# Reading a nanobody's interface with Veg protein

A threonine on a strand of Veg protein, from Eubacteriales, offers a binder both its side-chain hydroxyl and its backbone for hydrogen bonding. It belongs to a site that mixes hydrophobic, polar and charged residues, and the binder facing it is a 113-residue nanobody.

Target sequence: MIGQNGLASIKANIENHVGEKVTLKSNGGRKKIVVNNGVIEKTYPSIFVVRLDSDTQRTVTYSYSDVLTKSVQIVFGA

Starting nanobody: QVQLQESGGGLVQAGGSLRLSCAASGNISGLRDMGWYRQAPGKEREFVAAIPRSGETVYADSVKGRFTISRDNAKNTVYLQMNSLKPEDTAVYYCASGSLGYWGQGTQVTVSS

In silico complex, binder last:
């Protein structure tokens, strides 16, 4: 779509990868970088839930808008 | 560093209400998303509610319509209003910016039947 923001495209792409491995790099500023590896478990209208490889008893949420602004960088696959 | 402090947990009868608070302190300028998670004995830690920096508040299906997340930016505090509580809501509740690895120590909520 011409003139759209990329949020709908990001959301659709992540929804298409539910159940698949991802790497997520979160930039919190002030040199705060967090890298998580996991599986996209569930999506909601503004966020998605990732189950962590390092601790399968835990999930972490990410927002689609943070992916849009590149505060979160996402790489699909393992 | 960021410190997150939960409060407001306790024992309540089914059908009752509690309000949890999460005060953020320290170098909080980088905080974006805030949310609540919970972990019942013998179960996985699960998402409850989120209030992203931008975008809509979000609720897990199991709490939608009963719980409300809100934020007071002047106090750097996030709230979880829990109404119509059920025994299955019994858990330790954690305040977090989970994508950045900031977690509170948790507050116990116990709902008796």
């Amino acid at each position: 779509m011409i003139g759209q923001n990329g949020l709908a495209s990001i959301k659709a792409n992540i929804e298409n990868h539910v159940g698949e491995k991802v790497t997520l790099k979160s930039n919190g500023g002030r040199k705060k970088i967090v890298v998580n590896n996991g599986v996209i478990e569930k999506t909601y209208p503004s966020i998605f839930v990732v189950r962590l490889d390092s601790d399968t008893q835990r999930t972490v949420t990410y927002s689609y808008s943070d992916v849009l602004t590149k505060s979160v960088q996402i790489v699909f696959g393992a | 560093q960021v410190q997150l402090q939960e409060s407001g947990g306790g024992l309540v009868q089914a059908g009752g209400s509690l309000r949890l608070s999460c005060a953020a302190s320290g170098n909080i300028s980088g905080l974006r998303d805030m949310g609540w998670y919970r972990q019942a004995p013998g179960k996985e830690r699960e998402f409850v509610a989120a209030i992203p920096r931008s975008g809509e508040t979000v609720y897990a299906d199991s709490v939608k319509g009963r719980f409300t997340i809100s934020r007071d930016n002047a106090k750097n505090t996030v709230y979880l209003q829990m109404n119509s509580l059920k025994p299955e809501d019994t858990a330790v509740y954690y305040c977090a910016s989970g994508s950045l690895g900031y977690w509170g120590q948790g507050t116990q909520v116990t709902v008796s039947s």

Every structure and every shift in binding described here is computed, and none has been checked by experiment. Residues are numbered sequentially along each chain, with no antibody numbering scheme.

At the start, that threonine, target Thr61, hydrogen-bonds with the binder's Tyr37. Binder Phe47 and Val58 rest on target Tyr44 and Ile47, while binder Arg32 forms a salt bridge with target Asp66. Each candidate makes replacements in the incumbent, the best nanobody so far, and they are dropped unless predicted binding improves.

## Val58Tyr + Gly98Ile + Tyr102Gln

Would this candidate bind the target less well than the starting design?

Prediction: Yes, far less well.

In the incumbent, Val58 of CDR2 lies against target Tyr44 and Ile47. In CDR3, Gly98 grazes target Val60 and Tyr102 leans on target Lys32. The candidate has no reliable pose. Crowding or lost packing could be responsible, but the three replacements cannot be separated.

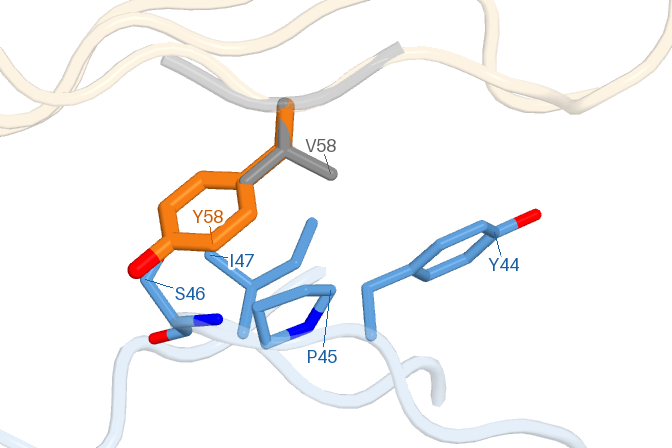
Val58Tyr laid onto the incumbent's pose, with the old side chain gray, the new one orange, and target residues including Tyr44 and Ile47 blue. Only one of the repeated predictions is pictured each time, with dashes for its possible hydrogen bonds; the text counts only contacts that most of the models share.

## Tyr59Ser + Ser99Thr

Does this pair enhance binding to the target?

Prediction: No, binding is about the same, and the incumbent stays.

Binder position 59 only brushes target Tyr44 with either side chain. Threonine at 99 keeps serine's hydroxyl and its contact with target Tyr62, which may explain why so little changes.

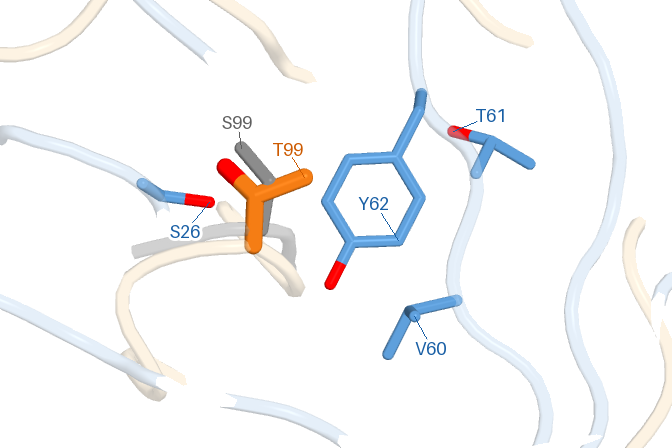
Ser99Thr beside target Ser26 and Tyr62.

## Ser54Asp + Gly98Phe

If the incumbent acquires these replacements, which way does binding move?

Prediction: Sharply downward, most likely.

Binder Ser54, in CDR2, hydrogen-bonds to target Ser65, and binder Gly98 sits just within reach of target Val60. With a charge at one position and a ring at the other, the nanobody cannot be placed with confidence. Perhaps the ring lacks room.

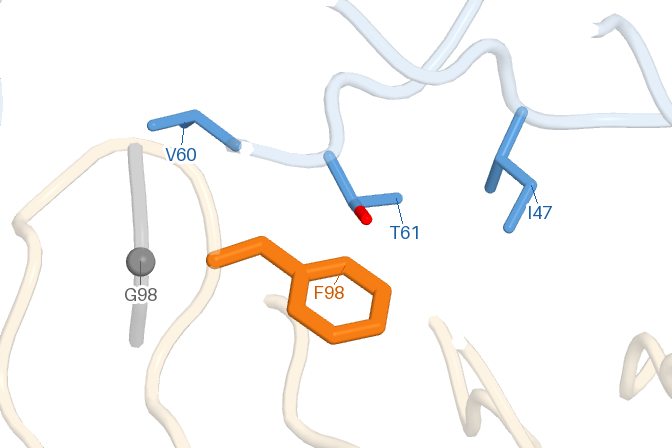
Gly98Phe with target Ile47, Val60 and Thr61.

## Gly30Ser + Gly98Ser

Do these two serines reduce the binder's affinity?

Prediction: No, they raise it, and both are carried forward.

Where glycine hardly reaches, binder Ser98 packs against target Val60 and hydrogen-bonds to the backbone of target Thr61. Binder position 30, in CDR1, still only skims target Gly28. Ser98 is thus the likelier contributor, though it is not tested alone. The gain comes despite lost hydrogen bonds to target Ser65 and Lys32.

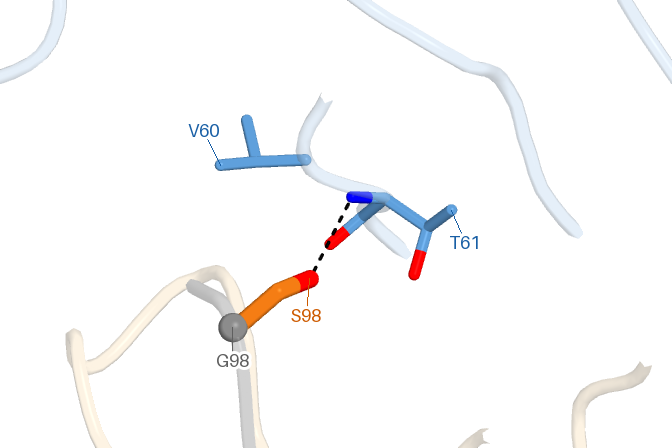
Gly98Ser with target Val60 and Thr61.

## Asn27Asp + Tyr102Arg

True or false: would this pair boost affinity?

Prediction: False; affinity falls steeply.

The incumbent's Asn27 makes only glancing contact with target Arg30, while its Tyr102 lies against target Lys32. No dependable pose emerges for the candidate. Aspartate might suit the target's arginine, but trading an aromatic ring for a positive charge beside a lysine plausibly costs more.

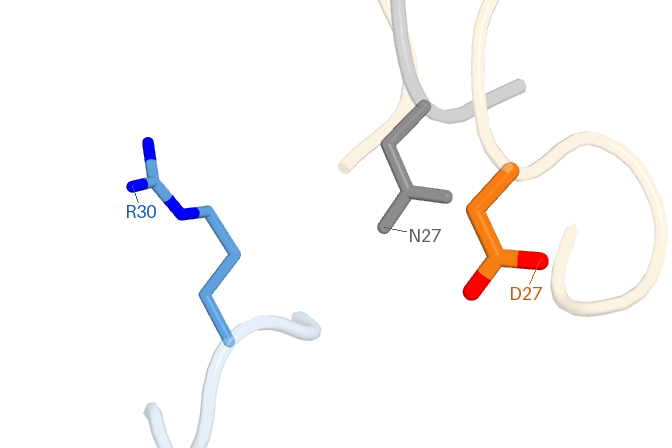
Asn27Asp near target Arg30.

## Asp33Asn + Ser98Asn

Is binding preserved, improved or reduced with these two asparagines?

Prediction: Reduced.

Binder Asp33, in CDR1, hydrogen-bonds to target Ser63 but sits near the like charge of target Asp66. Neutralizing it seems reasonable, so suspicion falls on Asn98, which may outgrow serine's space by target Val60 and Thr61. The candidate's pose is too uncertain to confirm this.

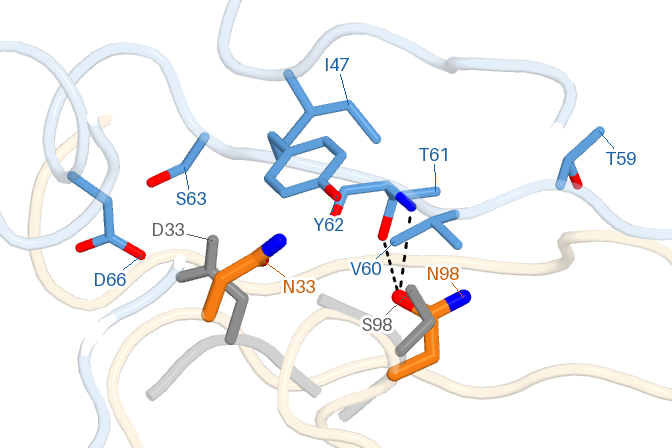
Asp33Asn + Ser98Asn with target Val60, Thr61, Ser63 and Asp66.

## Ile28Thr + Arg32Lys + Ser99Gly

Would this candidate bind less well than the incumbent?

Prediction: Yes, less well.

Binder Arg32 hydrogen-bonds to the backbone of target Asn27, whereas lysine rests against target Asp66 instead. Glycine at 99 retains a backbone bond to target Ser26 but has no side chain to lay on target Tyr62. Either loss could matter. Binder position 28 has no lasting contact in either form.

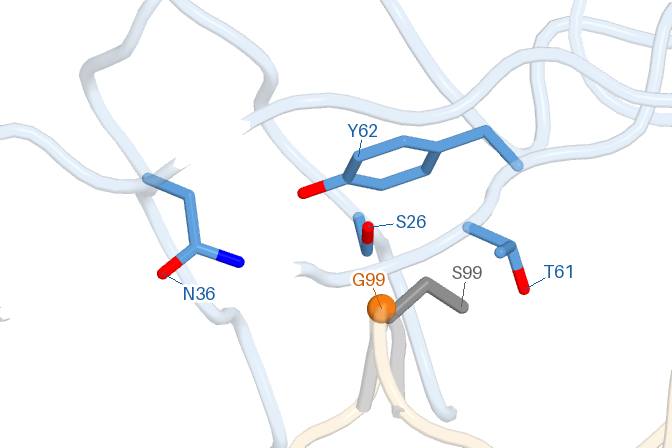
Ser99Gly with target Ser26 and Tyr62.

## Pro52Val + Tyr102Gln

Do these replacements enhance binding?

Prediction: No, they reduce it greatly.

Binder Pro52, in CDR2, lightly touches target Ser46 and Ile47, and its rigid ring may help shape the loop. Glutamine at 102 lacks the flat face that tyrosine presents to target Lys32. Either change might explain why no convincing pose is found.

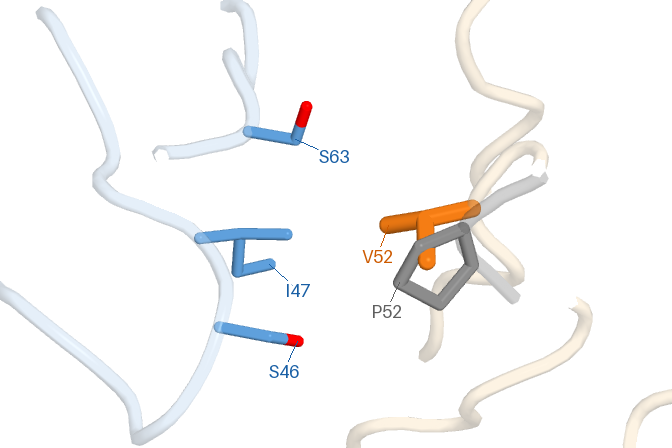
Pro52Val with target Ser46, Ile47 and Ser63.

## Ser98Lys + Tyr102Trp

Suppose the incumbent takes on this pair: where does binding go?

Prediction: A long way down, most likely.

The modelled complex becomes unreliable. Lysine puts a long, charged chain where binder Ser98 fits against target Val60 and Thr61. Tryptophan keeps position 102 aromatic but is bulkier than the tyrosine on target Lys32. Excess size at either position is a reasonable guess.

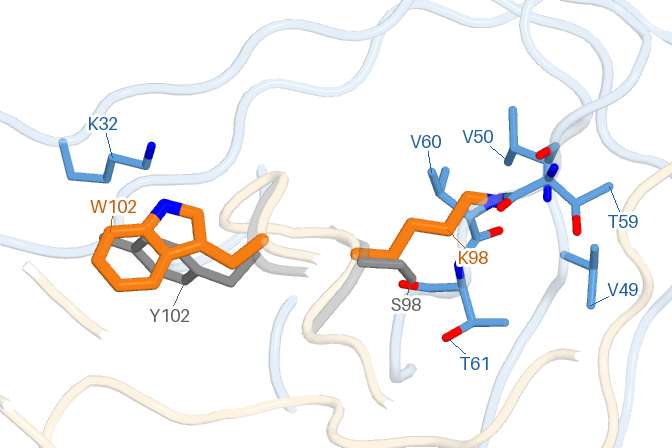
Ser98Lys + Tyr102Trp laid onto the incumbent's pose, with target Lys32, Val60 and Thr61.

## Asp33Asn + Ser99Glu

Does this combination reduce affinity?

Prediction: No, it raises it, and the candidate becomes the incumbent.

Binder Asn33 gives up aspartate's bond to target Ser63, sheds the negative charge near target Asp66, and hydrogen-bonds to both backbone and side chain of target Thr61. Glu99 keeps serine's contacts with target Ser26 and Tyr62 and adds packing against that Ser26, though it brings its own charge near Asp66. Binder Arg32 and Trp103 also gain packing on target Asp66 and Arg58, respectively.

The credit is shared, but the result suggests that Asn98 is the liability in Asp33Asn + Ser98Asn.

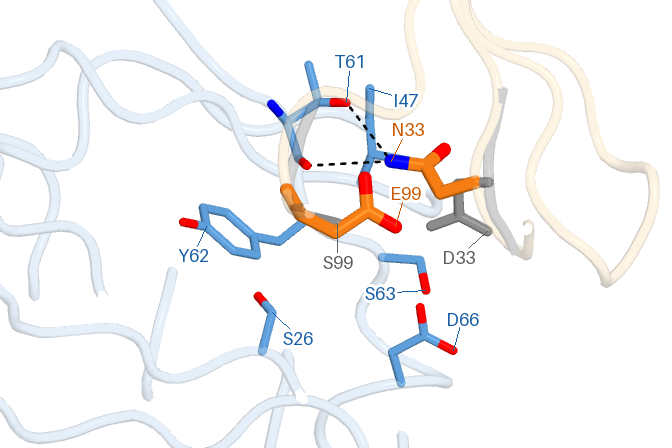
Asp33Asn + Ser99Glu with target Ser26, Thr61, Tyr62 and Asp66.

## Glu99Asp + Leu100Ile

True or false: would these conservative CDR3 replacements boost affinity?

Prediction: False; affinity goes down.

The shorter Asp99 loses packing against target Ser26 yet stays near the like charge of target Asp66. Binder Leu100 nestles against target Ser26 and Gly28 and bonds through its backbone to target Lys32, while isoleucine only grazes them. Reach and branching appear to matter here.

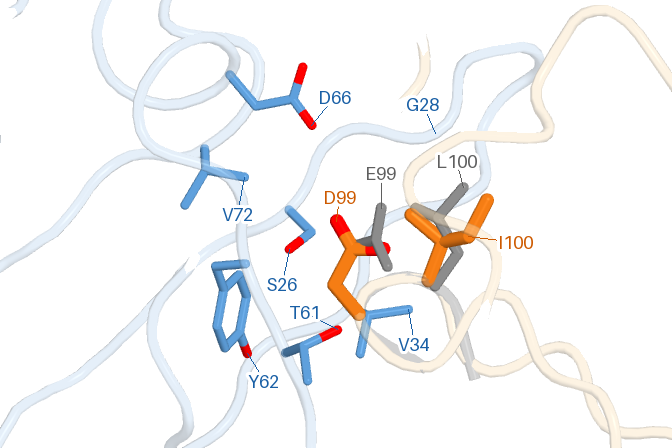
Glu99Asp + Leu100Ile with target Ser26, Gly28, Tyr62 and Asp66.

## Tyr59Gln + Leu100His

Does this pair leave binding preserved, improved or reduced?

Prediction: Reduced.

Binder His100 exchanges leucine's packing on target Ser26 for a hydrogen bond, and position 59 remains marginal to target Tyr44. Other hydrogen bonds appear, but binder Asn33 leaves target Thr61 for Asp66. The new bonds may not repay that loss.

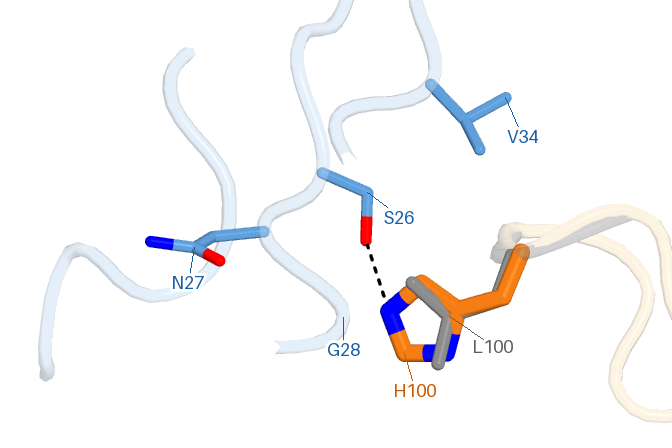
Leu100His with target Ser26, Asn27, Gly28 and Val34.

## Asn33Tyr + Ser98Asp

Would this candidate bind less well than the incumbent?

Prediction: Yes, much less well.

Both original residues hydrogen-bond to target Thr61. One becomes a large ring, and the other a carboxylate that cannot donate a hydrogen bond as serine can. No trustworthy pose results, plausibly because both links are disturbed.

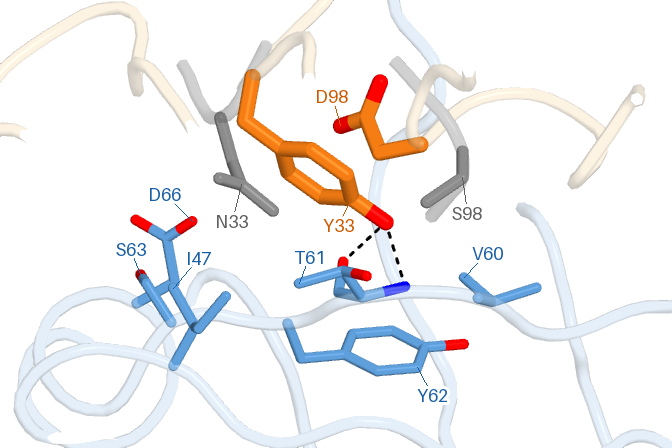
Asn33Tyr + Ser98Asp with target Val60, Thr61 and Asp66.

## Ser30Gly + Arg53Glu + Glu56Asp

Does this trio enhance binding?

Prediction: Yes, it does, and all three pass into the incumbent.

The contacts do not explain why. Returning binder position 30 to glycine loosens its contact with target Gly28. In CDR2, Glu53 replaces an arginine with no stable partner and approaches the like charge of target Asp66, while Asp56 keeps the backbone bond to target Ser46.

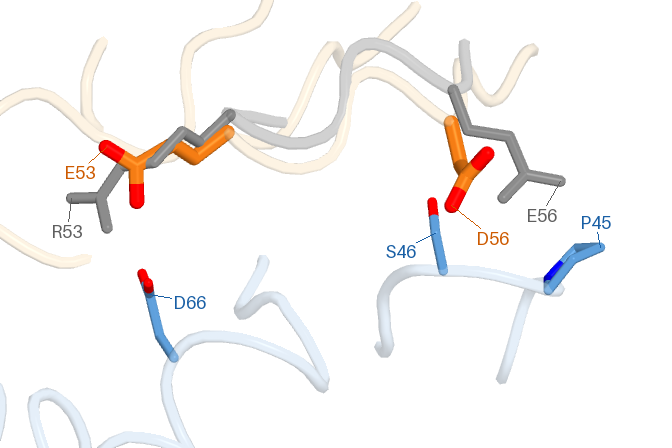
Arg53Glu + Glu56Asp with target Pro45, Ser46 and Asp66.

## Asn33Asp + Glu99Ser

If the incumbent regains these two starting residues, which way does binding move?

Prediction: Steeply downward, most likely.

Binder position 33 loses its bonds to target Thr61 and returns to target Ser63, again placing a negative charge near target Asp66. Ser99 still touches target Tyr62 and recovers a backbone bond to target Ser26, apparently too little to compensate. The reversal supports Asn33 and Glu99 as a pair.

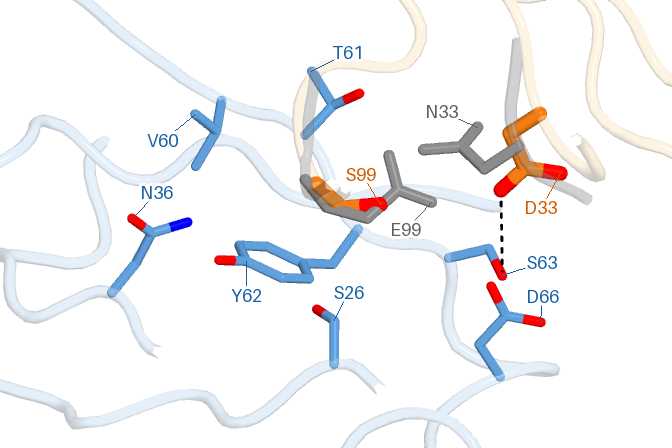
Asn33Asp + Glu99Ser with target Ser26, Thr61, Ser63 and Asp66.

## Pro52Leu + Asp56Glu + Glu99Ser

Do these replacements reduce affinity?

Prediction: Yes, they reduce it.

Locally, little is lost. Binder Leu52 keeps target Ile47 and adds Ser63, Glu56 still bonds to target Ser46, and Ser99 stays on target Tyr62. However, the unchanged binder Asn33 switches from target Thr61 to Ser63 and Asp66, so the cost may be indirect.

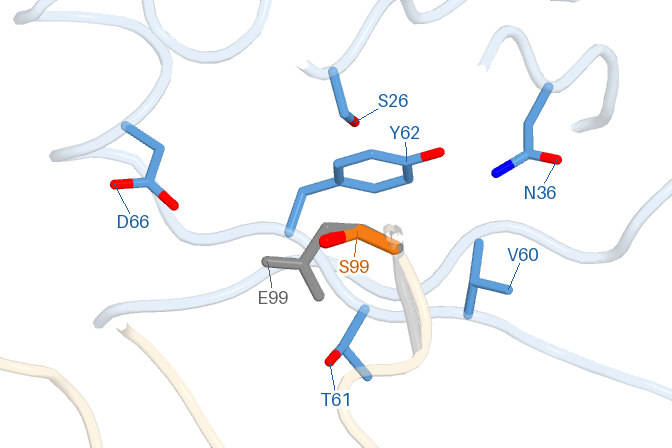
Glu99Ser with target Ser26, Tyr62 and Asp66.

## Asp56Glu + Tyr59His

Is binding preserved, improved or reduced after these CDR2 replacements?

Prediction: Improved, and both are kept.

Binder position 56 retains its backbone bond to target Ser46, and His59, like tyrosine, scarcely reaches target Tyr44, so the direct contacts offer no explanation. Binder Glu53 is no longer close to target Asp66, which might ease repulsion.

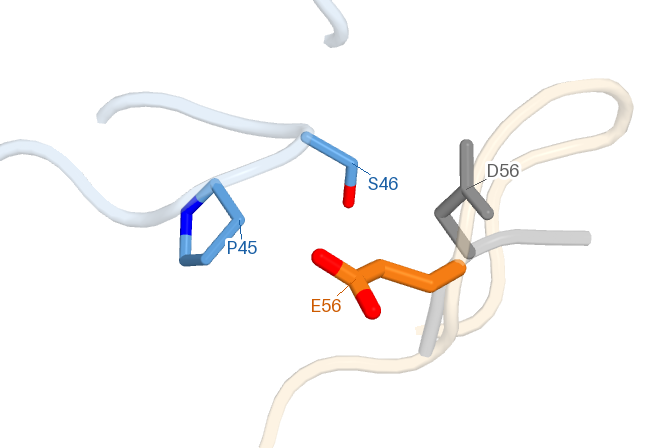
Asp56Glu with target Pro45 and Ser46.

## Ser54Asn + Ser98Leu

With this pair in place, is binding preserved, improved or reduced?

Prediction: Greatly reduced.

Binder Asn54 loses serine's backbone bond to target Ser65. Leu98 contacts target Thr61, including a bond between backbones, but no longer packs against target Val60. CDR1 also loses contacts with target Asn27, Arg30 and Asp66, suggesting that the larger side chains shift the binder's seating.

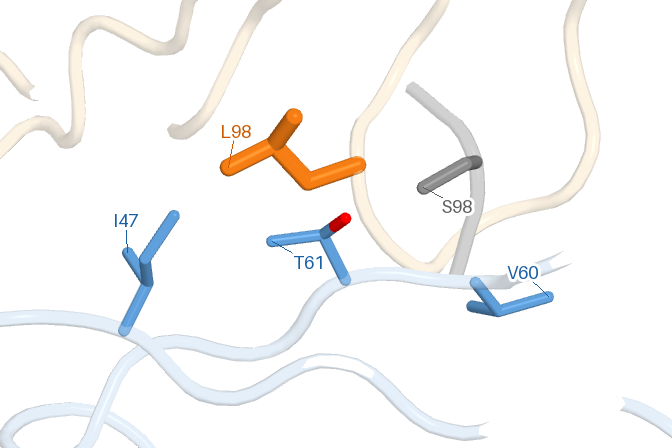
Ser98Leu with target Ile47, Val60 and Thr61.

## Gly30Ile + Asn33Asp + Glu99Ala

Would this candidate bind less well than the incumbent?

Prediction: Yes, by a wide margin.

Binder Asp33 again trades target Thr61 for Ser63 and sits near the negative charge of target Asp66. Ala99 reaches target Tyr62 but loses glutamate's packing on target Ser26. Ile30 adds only faint contacts around target Gly28, probably too weak to offset these changes.

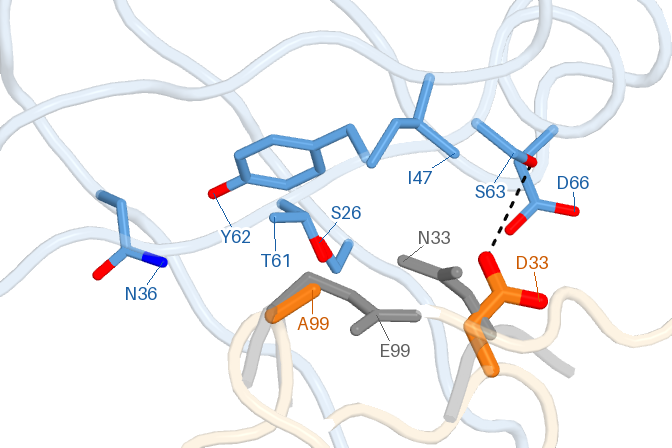
Asn33Asp + Glu99Ala with target Ser26, Thr61, Tyr62 and Asp66.

## The resulting design

The best design overall is the incumbent produced by Asp56Glu + Tyr59His. It differs from the start by Asp33Asn + Arg53Glu + Tyr59His + Gly98Ser + Ser99Glu and is predicted to bind far better, with a confidently modelled interface.

Final nanobody: QVQLQESGGGLVQAGGSLRLSCAASGNISGLRNMGWYRQAPGKEREFVAAIPESGETVHADSVKGRFTISRDNAKNTVYLQMNSLKPEDTAVYYCASSELGYWGQGTQVTVSS

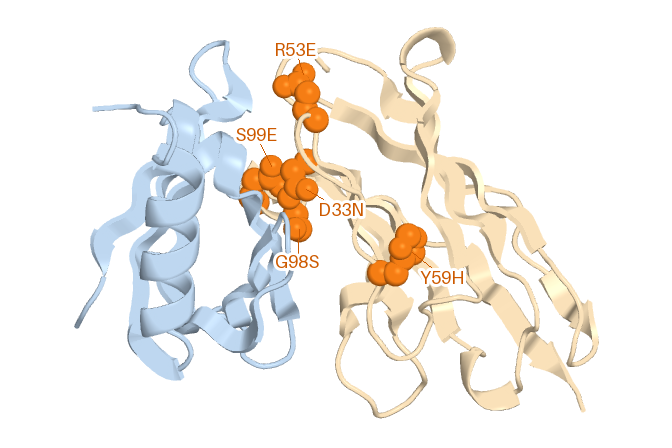
The final complex, with the target pale blue, the binder pale orange, and side chains that differ from the start as orange spheres.

## What Veg protein wants from a binder

The predictions favor neutral hydrogen-bonding partners around target Thr61: binder Asn33, Tyr37 and Ser98. Every candidate with something larger than serine at 98 fares worse, as does every one in which Asn33 loses its bonds to that threonine. Because replacements always come in groups, these preferences remain inferences.

In CDR3, the predictions favor the reach of Glu99 across target Ser26 and Tyr62, leucine at 100 against target Ser26 and Gly28, and tyrosine at 102 on target Lys32. Hydrophobic binder residues Phe47, Ala50, Pro52 and Val58 cover the patch formed by target Tyr44 and Ile47. Binder Arg32, Glu44 and Asp61 make salt bridges with target Asp66, Arg51 and Lys42, respectively. Binder Glu53 and His59 accompany predicted gains but have no clear contact role.

On this computed evidence, avoid bulk at binder position 98, aspartate or a large ring at 33, a shortened side chain at 99, and the loss of Leu100 or Tyr102.